Side-chain swaps in an antibody Fv against an AlpA family phage regulatory protein

Target, an AlpA family phage regulatory protein: MAASNDDARPQGGAHLPQTGFIRLTSILAPRGPIPVARSTWWAGVAAGRYPKPVRLGPRITAWRVEDIRALIEKGAG

Starting Fv, numbered sequentially along each chain: VH: EVQLLESGGGLVQPGGSLRLSCAASGFTISKADMSWVRQAPGKGLEWVSAIFTDNGKAYYADSVKGRFTISRDNSKNTLYLQMNSLRAEDTAVYYCVKLRSMDGDSSPNSDESWGRGTTVTVSS VL: QSVLTQPPSVSEAPGQRVTIACSGSSSLISNSLMSWYQQLPGKAPTLLIYYDDMRASGVSDRFSGSKSGTSASLAISGLQSEDEADYYCAAYVPSLRIWVFGGGTKVTVL

Computed backbone of the complex, before any changes:
Amino acid sequence: MAASNDDARPQGGAHLPQTGFIRLTSILAPRGPIPVARSTWWAGVAAGRYPKPVRLGPRITAWRVEDIRALIEKGAG
Amino acid sequence: EVQLLESGGGLVQPGGSLRLSCAASGFTISKADMSWVRQAPGKGLEWVSAIFTDNGKAYYADSVKGRFTISRDNSKNTLYLQMNSLRAEDTAVYYCVKLRSMDGDSSPNSDESWGRGTTVTVSS
Amino acid sequence: QSVLTQPPSVSEAPGQRVTIACSGSSSLISNSLMSWYQQLPGKAPTLLIYYDDMRASGVSDRFSGSKSGTSASLAISGLQSEDEADYYCAAYVPSLRIWVFGGGTKVTVL
């Protein structure tokens, strides 16, 4: 686990980089901060409740960290 | 290079059974979401079934539910479609499909790929 | 009942733009990730567009997809003779893990 070599920063899984791109396995629990099932995430993307992915290359799908952070901040209310 | 080779099609009587195989190469079948899609002669595409890696579950079109079973053998890198209680309306070319990953994680083999199909004819 | 409706055929002259509509209920379209497929005569289908508007690897930027309300659309600009094919829309419904295909549209280059 990355936490085994980490300093005392916030609990693992939930920590986002300041900028850049992040893949789905790092967005959703247990590795990421958003506690929904994969099928719920994609239903939200289809309906516009969650951000659409961006394509970094022909076979690379990711999300902008800023969009994920905005989603978290909105949910926190 | 991803390749999908379907086999096992043929002529079968109504009420009969048939098992289709799809030999996969260029990727590990246990790490891909897979599907079967069919096309009756002169008709459009119809989704049949899919199996997903995240929950291990299979899903079926209403038209085949209870009669068809999708499965895979990871040791042979092969997808199967067991078709029971076949009807004339099951006559079609059956395509094996490697679906794009729904995790958003990409690899060189993340794109969707289709086989060339195998023909099933259900006739008296 | 989930149905996607496409026009059976469209025709345009070379170099022109053609648009193919794919209509469904608002609940189907709003809950789906839309895809488009090209099927050349005698061939297996190939993916053109996924996630509503993303082009698959190797697909020309002459192809574009969009989704709004009760409809998805495929546009082909700069129409060429090799674009003569059948085109299918498909809806993937992530909450149900099912696909629905449209009936297909035959594109003819005049």
């Amino acid at each position: 686990m990355a936490a085994s070599n980490d300093d005392a920063r916030p609990q693992g899984g939930a920590h986002l980089p300041q900028t850049g791109f992040i893949r789905l396995t790092s967005i959703l629990a247990p590795r990421g901060p958003i506690p929904v099932a994969r099928s719920t995430w994609w239903a939200g993307v289809a309906a516009g409740r969650y951000p659409k992915p961006v394509r970094l290359g022909p076979r690379i799908t990711a999300w902008r960290v800023e969009d994920i952070r905005a989603l978290i901040e909105k949910g926190a209310g | 290079e991803v390749q999908l080779l379907e086999s096992g099609g043929g002529l079968v009587q109504p009420g009969g059974s048939l098992r289709l195989s799809c030999a996969a190469s260029g990727f590990t079948i246990s790490k891909a979401d897979m599907s079967w899609v069919r096309q009756a002669p002169g008709k459009g595409l119809e989704w049949v079934s899919a199996i997903f890696t995240d929950n291990g579950k299979a899903y079926y079109a209403d038209s085949v539910k209870g009669r068809f079973t999708i499965s895979r053998d990871n040791s042979k890198n092969t997808l199967y479609l067991q078709m029971n209680s076949l009807r004339a309306e099951d006559t079609a070319v059956y395509y094996c499909v490697k679906l794009r990953s729904m995790d958003g994680d990409s690899s060189p083999n993340s794109d969707e790929s289709w086989g060339r199909g195998t023909t099933v004819t259900v006739s008296s | 009942q989930s149905v996607l409706t496409q026009p059976p055929s469209v025709s345009e002259a070379p170099g022109q733009r053609v648009t193919i509509a794919c209509s469904g209920s608002s609940s189907l379209i709003s809950n789906s990730l839309m895809s488009w497929y090209q099927q050349l005569p005698g061939k297996a289908p190939t993916l053109l567009i996924y996630y509503d508007d993303m082009r698959a690897s190797g697909v020309s930027d002459r192809f574009s997809g969009s989704k709004s309300g009760t409809s998805a659309s495929l546009a082909i600009s700069g129409l060429q003779s090799e674009d003569e094919a059948d085109y299918y829309c498909a809806a993937y419904v992530p909450s149900l893990r099912i696909w629905v295909f449209g009936g297909g549209t035959k594109v003819t280059v005049l």

All structures and effects described here were predicted, and none rests on a binding measurement.

(1) Heavy S106F/P108T with light S32R/R97M ranked far worse than the starting design, the first template. In CDR-H3, heavy Ser106 had rested against target Arg59 and Ile60, and the Pro108 backbone had hydrogen-bonded to Arg59. The light residues had only grazed target Ala46 and Ser39. The mutant could not be placed reliably, so the loss could not be traced to any one swap.

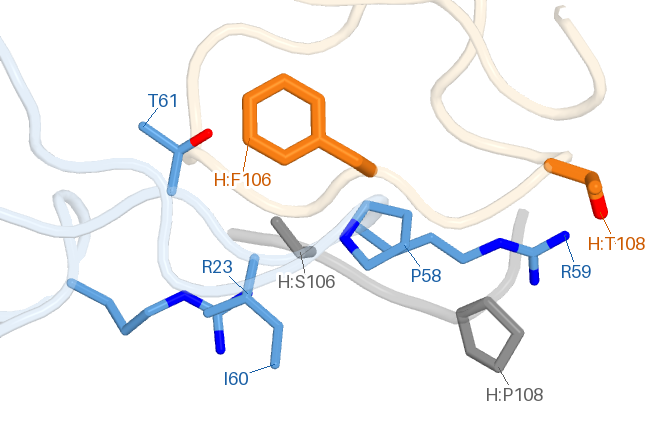
Heavy S106F/P108T near target Arg59 and Ile60, with old side chains in gray, new ones in orange and target residues in blue. The close-ups each come from a single predicted structure, whose polar contacts are dashed; the text goes by what most predictions agree on, which may be fewer bonds.

(2) Heavy F52W, in CDR-H2, lowered predicted affinity. Phe52 had made only slight contact with target Arg38. The larger indole may have fitted poorly, but the mutant's pose was too uncertain to show this.

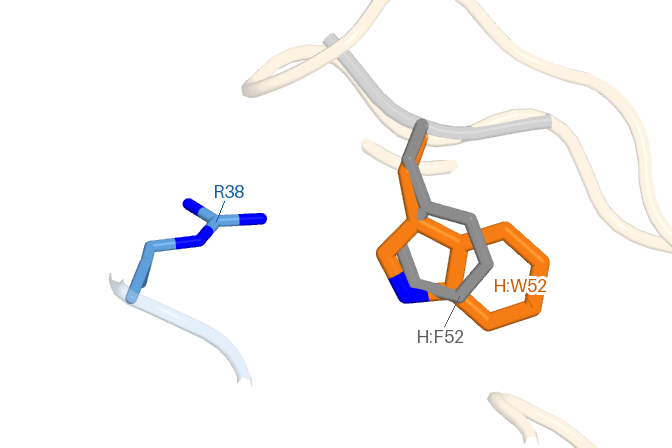
Heavy F52W beside target Arg38, with the mutant overlaid on the earlier pose.

(3) Heavy S107D ranked better and became the template. Both serine and aspartate merely brushed target Arg59 from CDR-H3, so direct contacts did not explain the gain. A negative charge near this arginine-rich surface may have helped at a distance.

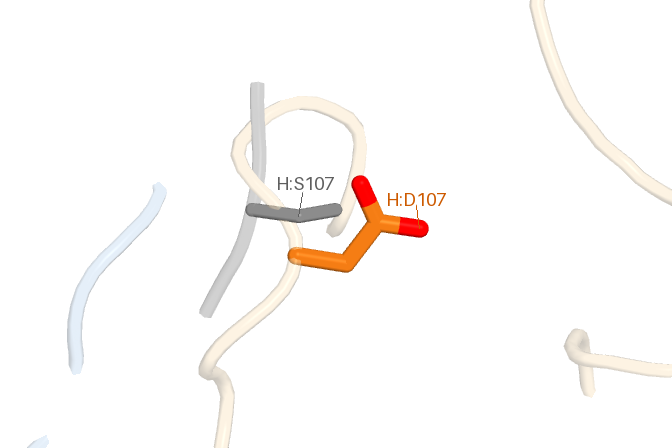
Heavy S107D, with no target residue near enough to be drawn.

(4) With heavy D103G/P108Y, predicted affinity increased, and both swaps were carried forward. Asp103 gave up its salt bridge to target Arg38, leaving a glycine loosely adjacent to Leu24, Thr25, Arg38 and Trp42. Tyr108 made no lasting contact in place of the proline's backbone bond to Arg59, and heavy Arg100 lost its hydrogen bond to target Thr61. These losses did not account for a gain, although glycine may have let CDR-H3 settle more comfortably.

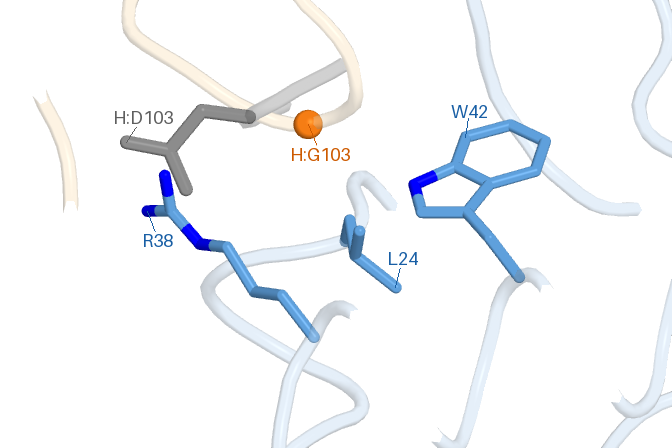
Heavy D103G among target Leu24, Arg38 and Trp42.

(5) Heavy S106N with light S30D/S32N/Y50E sharply decreased predicted affinity. The serines had been marginal in the template, whereas light Tyr50, a framework residue, had hydrogen-bonded to target Arg55. Glutamate could in principle pair with that arginine, but no dependable pose emerged and the cause remained unresolved.

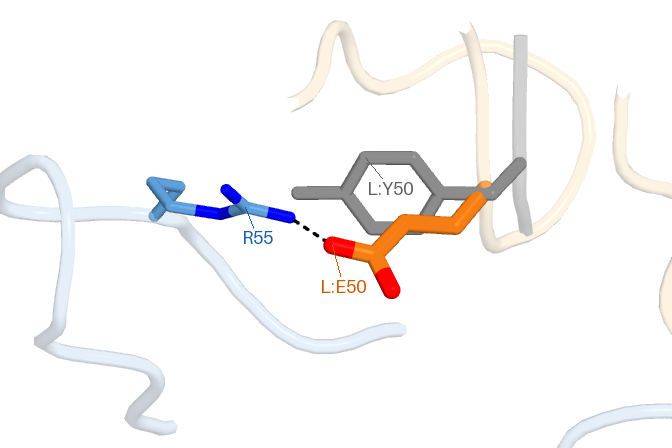
Light Y50E next to target Arg55.

(6) Heavy S110N with light S32G/Y51R/S57R ranked far worse. Of the replaced residues, only light Tyr51 in CDR-L2 had made substantial contact, lying against target Trp42 and Pro53. Losing that ring and adding positive charge near target Lys52 and Arg55 were plausible penalties, though the mutant's placement was uncertain.

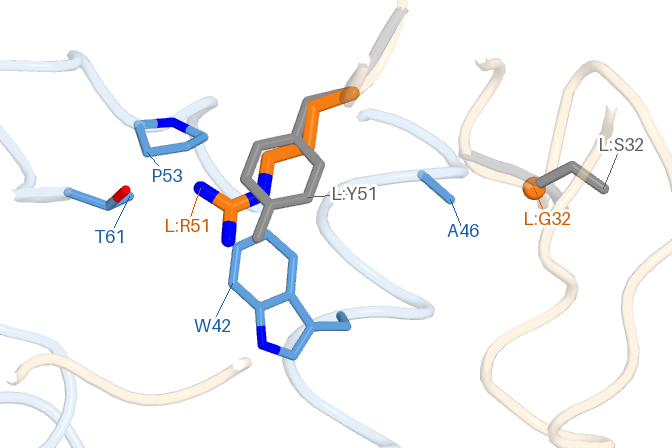
Light Y51R/S32G near target Trp42, Ala46, Pro53 and Thr61, with the mutant overlaid on the earlier pose.

(7) Heavy N109D left the ranking essentially unchanged and was not kept. Asn109 in CDR-H3 had leaned on target Arg59. Aspartate formed a salt bridge with Arg23, hydrogen-bonded to Arg59 and Thr61, and also touched Ile60. The richer network brought no advantage, perhaps because stripping water from a carboxylate offset it.

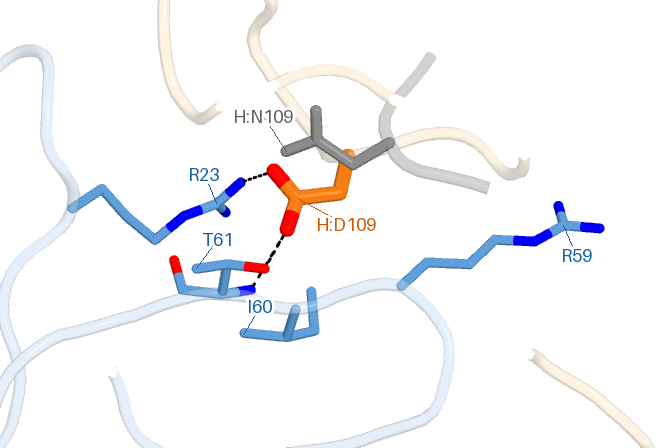
Heavy N109D with target Arg23, Arg59, Ile60 and Thr61.

(8) Predicted affinity fell steeply for heavy N109T with light D53L. Thr109 kept only a glancing contact with target Arg59. In CDR-L2, Leu53 could not replace the aspartate's salt bridge to target Lys52, which now lay close to the like-charged light Lys67. Poorer charge balance was a likely contributor, but neither swap was tested alone.

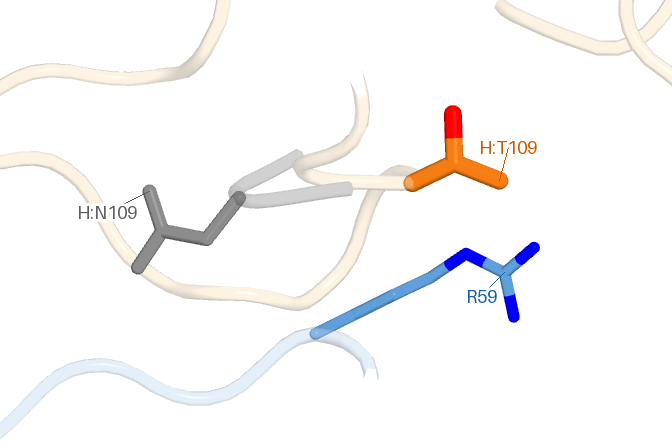
Heavy N109T beside target Arg59, with the old binder overlaid on the new pose.

(9) Heavy D111F with light S30Y/S32A/D52A ranked far below the template. Light Asp52 had also formed a salt bridge with target Lys52, while the other replaced residues had made only faint contacts. Removing acidic groups opposite a basic loop may have been costly, but the modelled complex was too unreliable to confirm it.

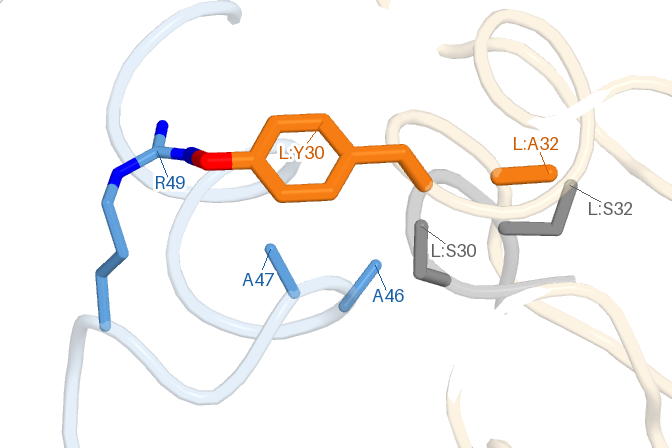
Light S30Y/S32A near target Ala46, Ala47 and Arg49.

(10) Heavy G103F ranked worse. Glycine had sat near target Leu24, Thr25, Arg38 and Trp42, whereas phenylalanine found no stable contact. Heavy Arg100 regained its bond to target Thr61 without rescuing the mutant. The ring seemed poorly accommodated at this point in CDR-H3.

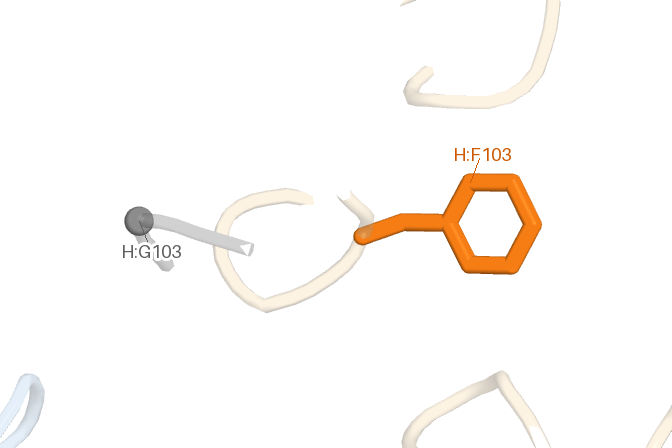
Heavy G103F, with the old binder overlaid on the new pose and no target residue close enough to draw.

(11) Heavy Y108P/S110D with light M54F/W99Y increased predicted affinity and became the template. The restored Pro108 recovered its backbone bond to target Arg59, which Asp110, like the serine before it, only skimmed. In CDR-L2, Phe54 extended methionine's contact with target Pro53 and Val54 to Arg55, as suits a broad, flat ring. Light position 99 stayed clear of the target.

Elsewhere, heavy Arg100 bonded to the target Pro58 backbone, the heavy Met102 backbone bonded to Arg38, and heavy Asp111 closed against Arg59. Light Arg55 lost its backbone bond to target Arg55. No single swap could be credited.

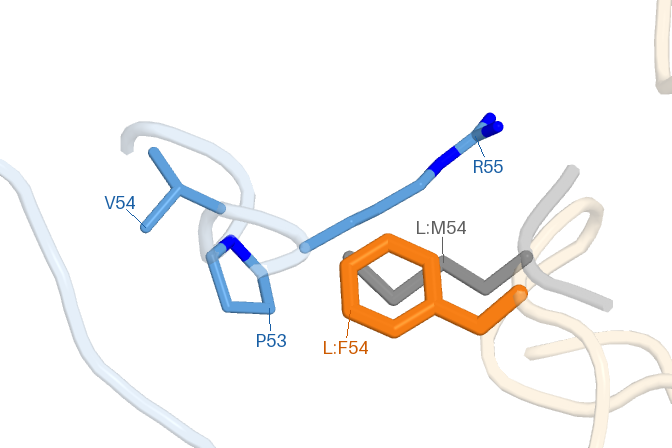
Light M54F against target Pro53, Val54 and Arg55.

(12) On this template, heavy G103F ranked far worse. Gly103 now had a backbone-to-backbone hydrogen bond with target Leu24, which phenylalanine traded for contact with Thr25 and Arg38. The bond from heavy Met102 to Arg38 also disappeared, as did those from heavy Arg100 and light Tyr50 to Pro58. The bulky side chain apparently prevented the close approach that glycine allowed.

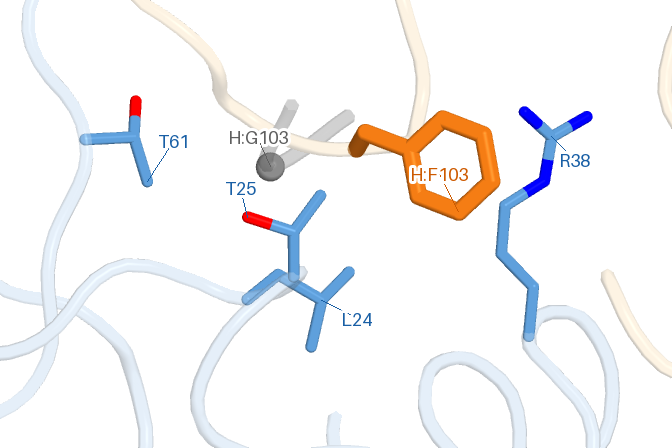
Heavy G103F with target Leu24, Thr25, Arg38 and Thr61.

(13) Light N31I made no appreciable difference to predicted affinity and was not retained. Asn31 in CDR-L1 had been at the fringe of target Ala46 and Ala47, and isoleucine only grazed Ala46, probably burying too little surface to matter.

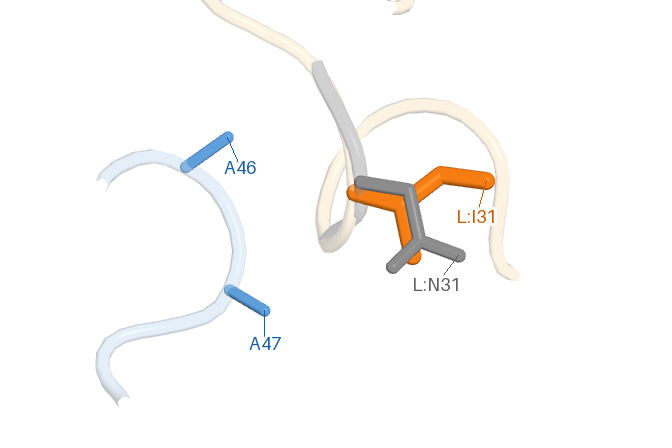
Light N31I near target Ala46 and Ala47.

(14) Light N31R ranked about level with the template, which again stood. Arginine likewise just reached target Ala46. Since polar, hydrophobic and charged residues fared alike, this position appeared to be peripheral.

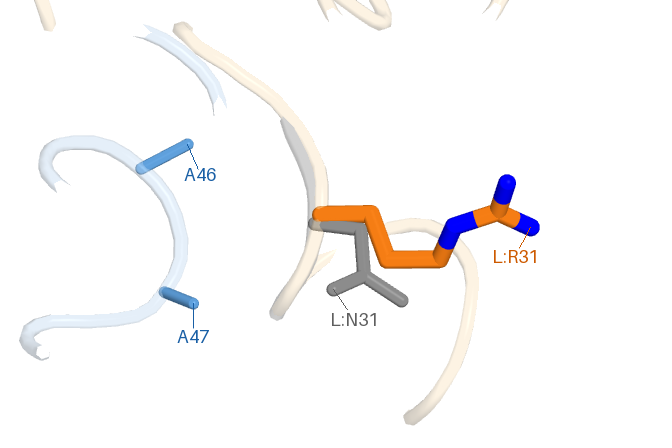
Light N31R near target Ala46 and Ala47.

(15) Heavy G103F/N109D decreased predicted affinity. The pose shifted, with Phe103 lying against target Arg38, Ser39 and Trp42 instead of bonding to Leu24. Neither residue at heavy 109 held a contact. Heavy Gly104 and Ser106 gained backbone bonds to Arg38 and heavy Asp107 met Arg23, but heavy Arg100, Met102 and Pro108 lost their bonds to Pro58, Arg38 and Arg59, respectively. The decline was milder than with G103F alone, suggesting that Asp109 softened it indirectly.

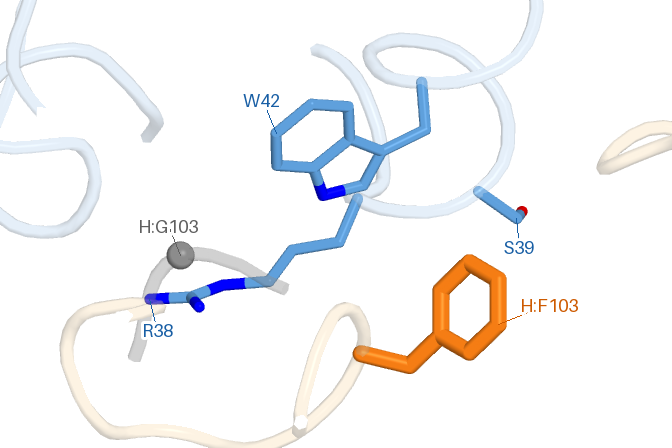
Heavy G103F near target Arg38, Ser39 and Trp42, with the old binder overlaid on the new pose.

(16) Heavy D54E/R100Q with light L33I/F54M ranked far worse. The longer heavy Glu54 reached the target Arg38 backbone, and light Ile33 preserved leucine's contacts with Trp42 and Ala46. However, heavy Gln100 lost the bond to Pro58, and light Met54 no longer covered Arg55. Heavy Ser101 and Asp105 found new partners, including a salt bridge from Asp105 to target Arg31, while bonds from heavy Met102, heavy Pro108 and light Tyr50 vanished. Weaker anchoring along the target's Arg55–Arg59 stretch may have outweighed the additions.

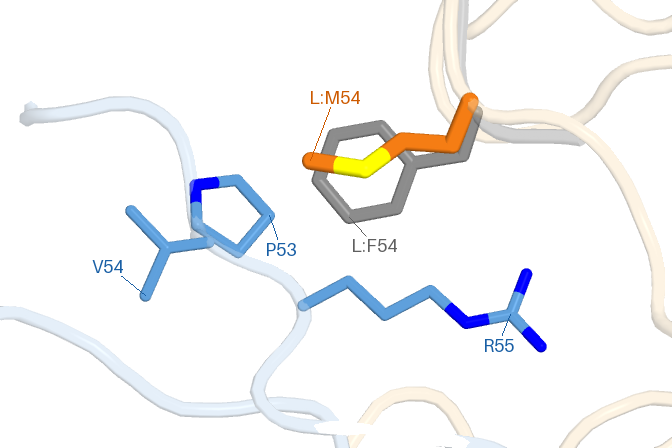
Light F54M beside target Pro53, Val54 and Arg55.

(17) Light Y51N caused a large decrease in predicted affinity. Tyr51 had nestled against target Trp42, Pro53 and Thr61, hydrogen-bonding to Thr61 and, through backbone, to Lys52. The shorter asparagine scarcely reached Trp42 and Pro53. Light Arg55 regained its backbone bond to target Arg55, but heavy Arg100, heavy Met102 and light Tyr50 lost their bonds to Pro58 or Arg38. This isolated swap suggested that the tyrosine steadied both chains on the target.

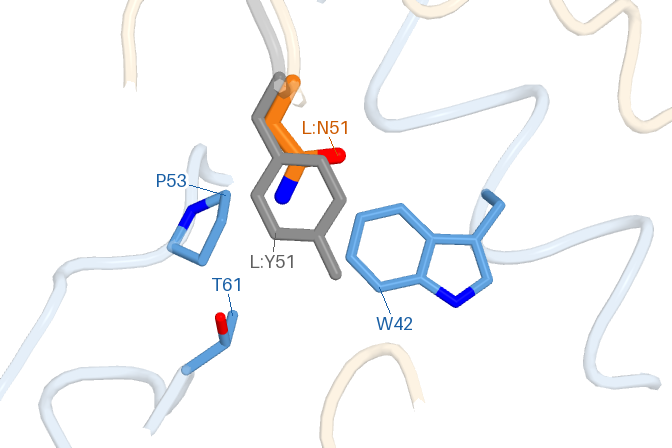
Light Y51N with target Trp42, Pro53 and Thr61.

The best design was mutant 11, which differed from the start by heavy D103G/S107D/S110D and light M54F/W99Y. It ranked far better than the starting Fv, and its interface was predicted with moderate confidence.

Final sequence: VH: EVQLLESGGGLVQPGGSLRLSCAASGFTISKADMSWVRQAPGKGLEWVSAIFTDNGKAYYADSVKGRFTISRDNSKNTLYLQMNSLRAEDTAVYYCVKLRSMGGDSDPNDDESWGRGTTVTVSS VL: QSVLTQPPSVSEAPGQRVTIACSGSSSLISNSLMSWYQQLPGKAPTLLIYYDDFRASGVSDRFSGSKSGTSASLAISGLQSEDEADYYCAAYVPSLRIYVFGGGTKVTVL

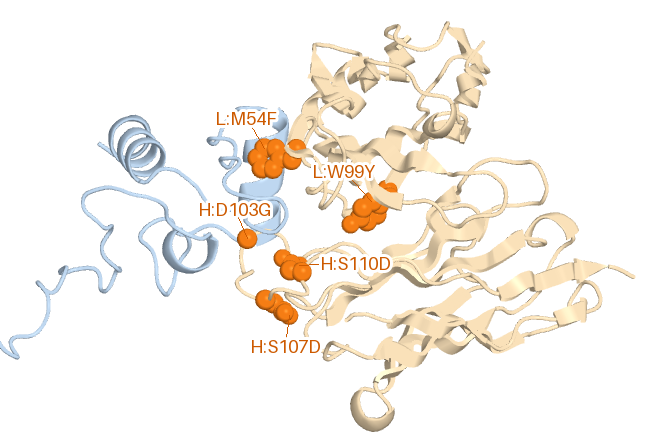
The final complex, with the target in pale blue, the binder in pale orange and side chains that differ from the start as orange spheres.

The predictions favored a binder that covered the target's Trp42 helix and its basic Lys52–Thr61 loop together. Light Tyr51 spanned the two with its aromatic ring and hydroxyl, while hydrophobic heavy Met102, light Leu33 and light Pro94 surrounded Trp42. Along the loop, acidic light Asp52 and Asp53 paired with Lys52, Asp53 also with Arg55, and heavy Asp111 with Arg59. Light Phe54, heavy Arg100 and heavy Pro108 contacted the same loop, although their individual contributions were not isolated. In CDR-H3, the predictions preferred glycine at heavy 103, close to target Leu24, and aspartate at heavy 107.

They disfavored a bulky ring at heavy 103, tryptophan at heavy 52, replacement of light Tyr51, and combinations that removed the acids facing Lys52. Light 31 tolerated varied chemistry without benefit, and additional contacts alone did not ensure higher predicted affinity.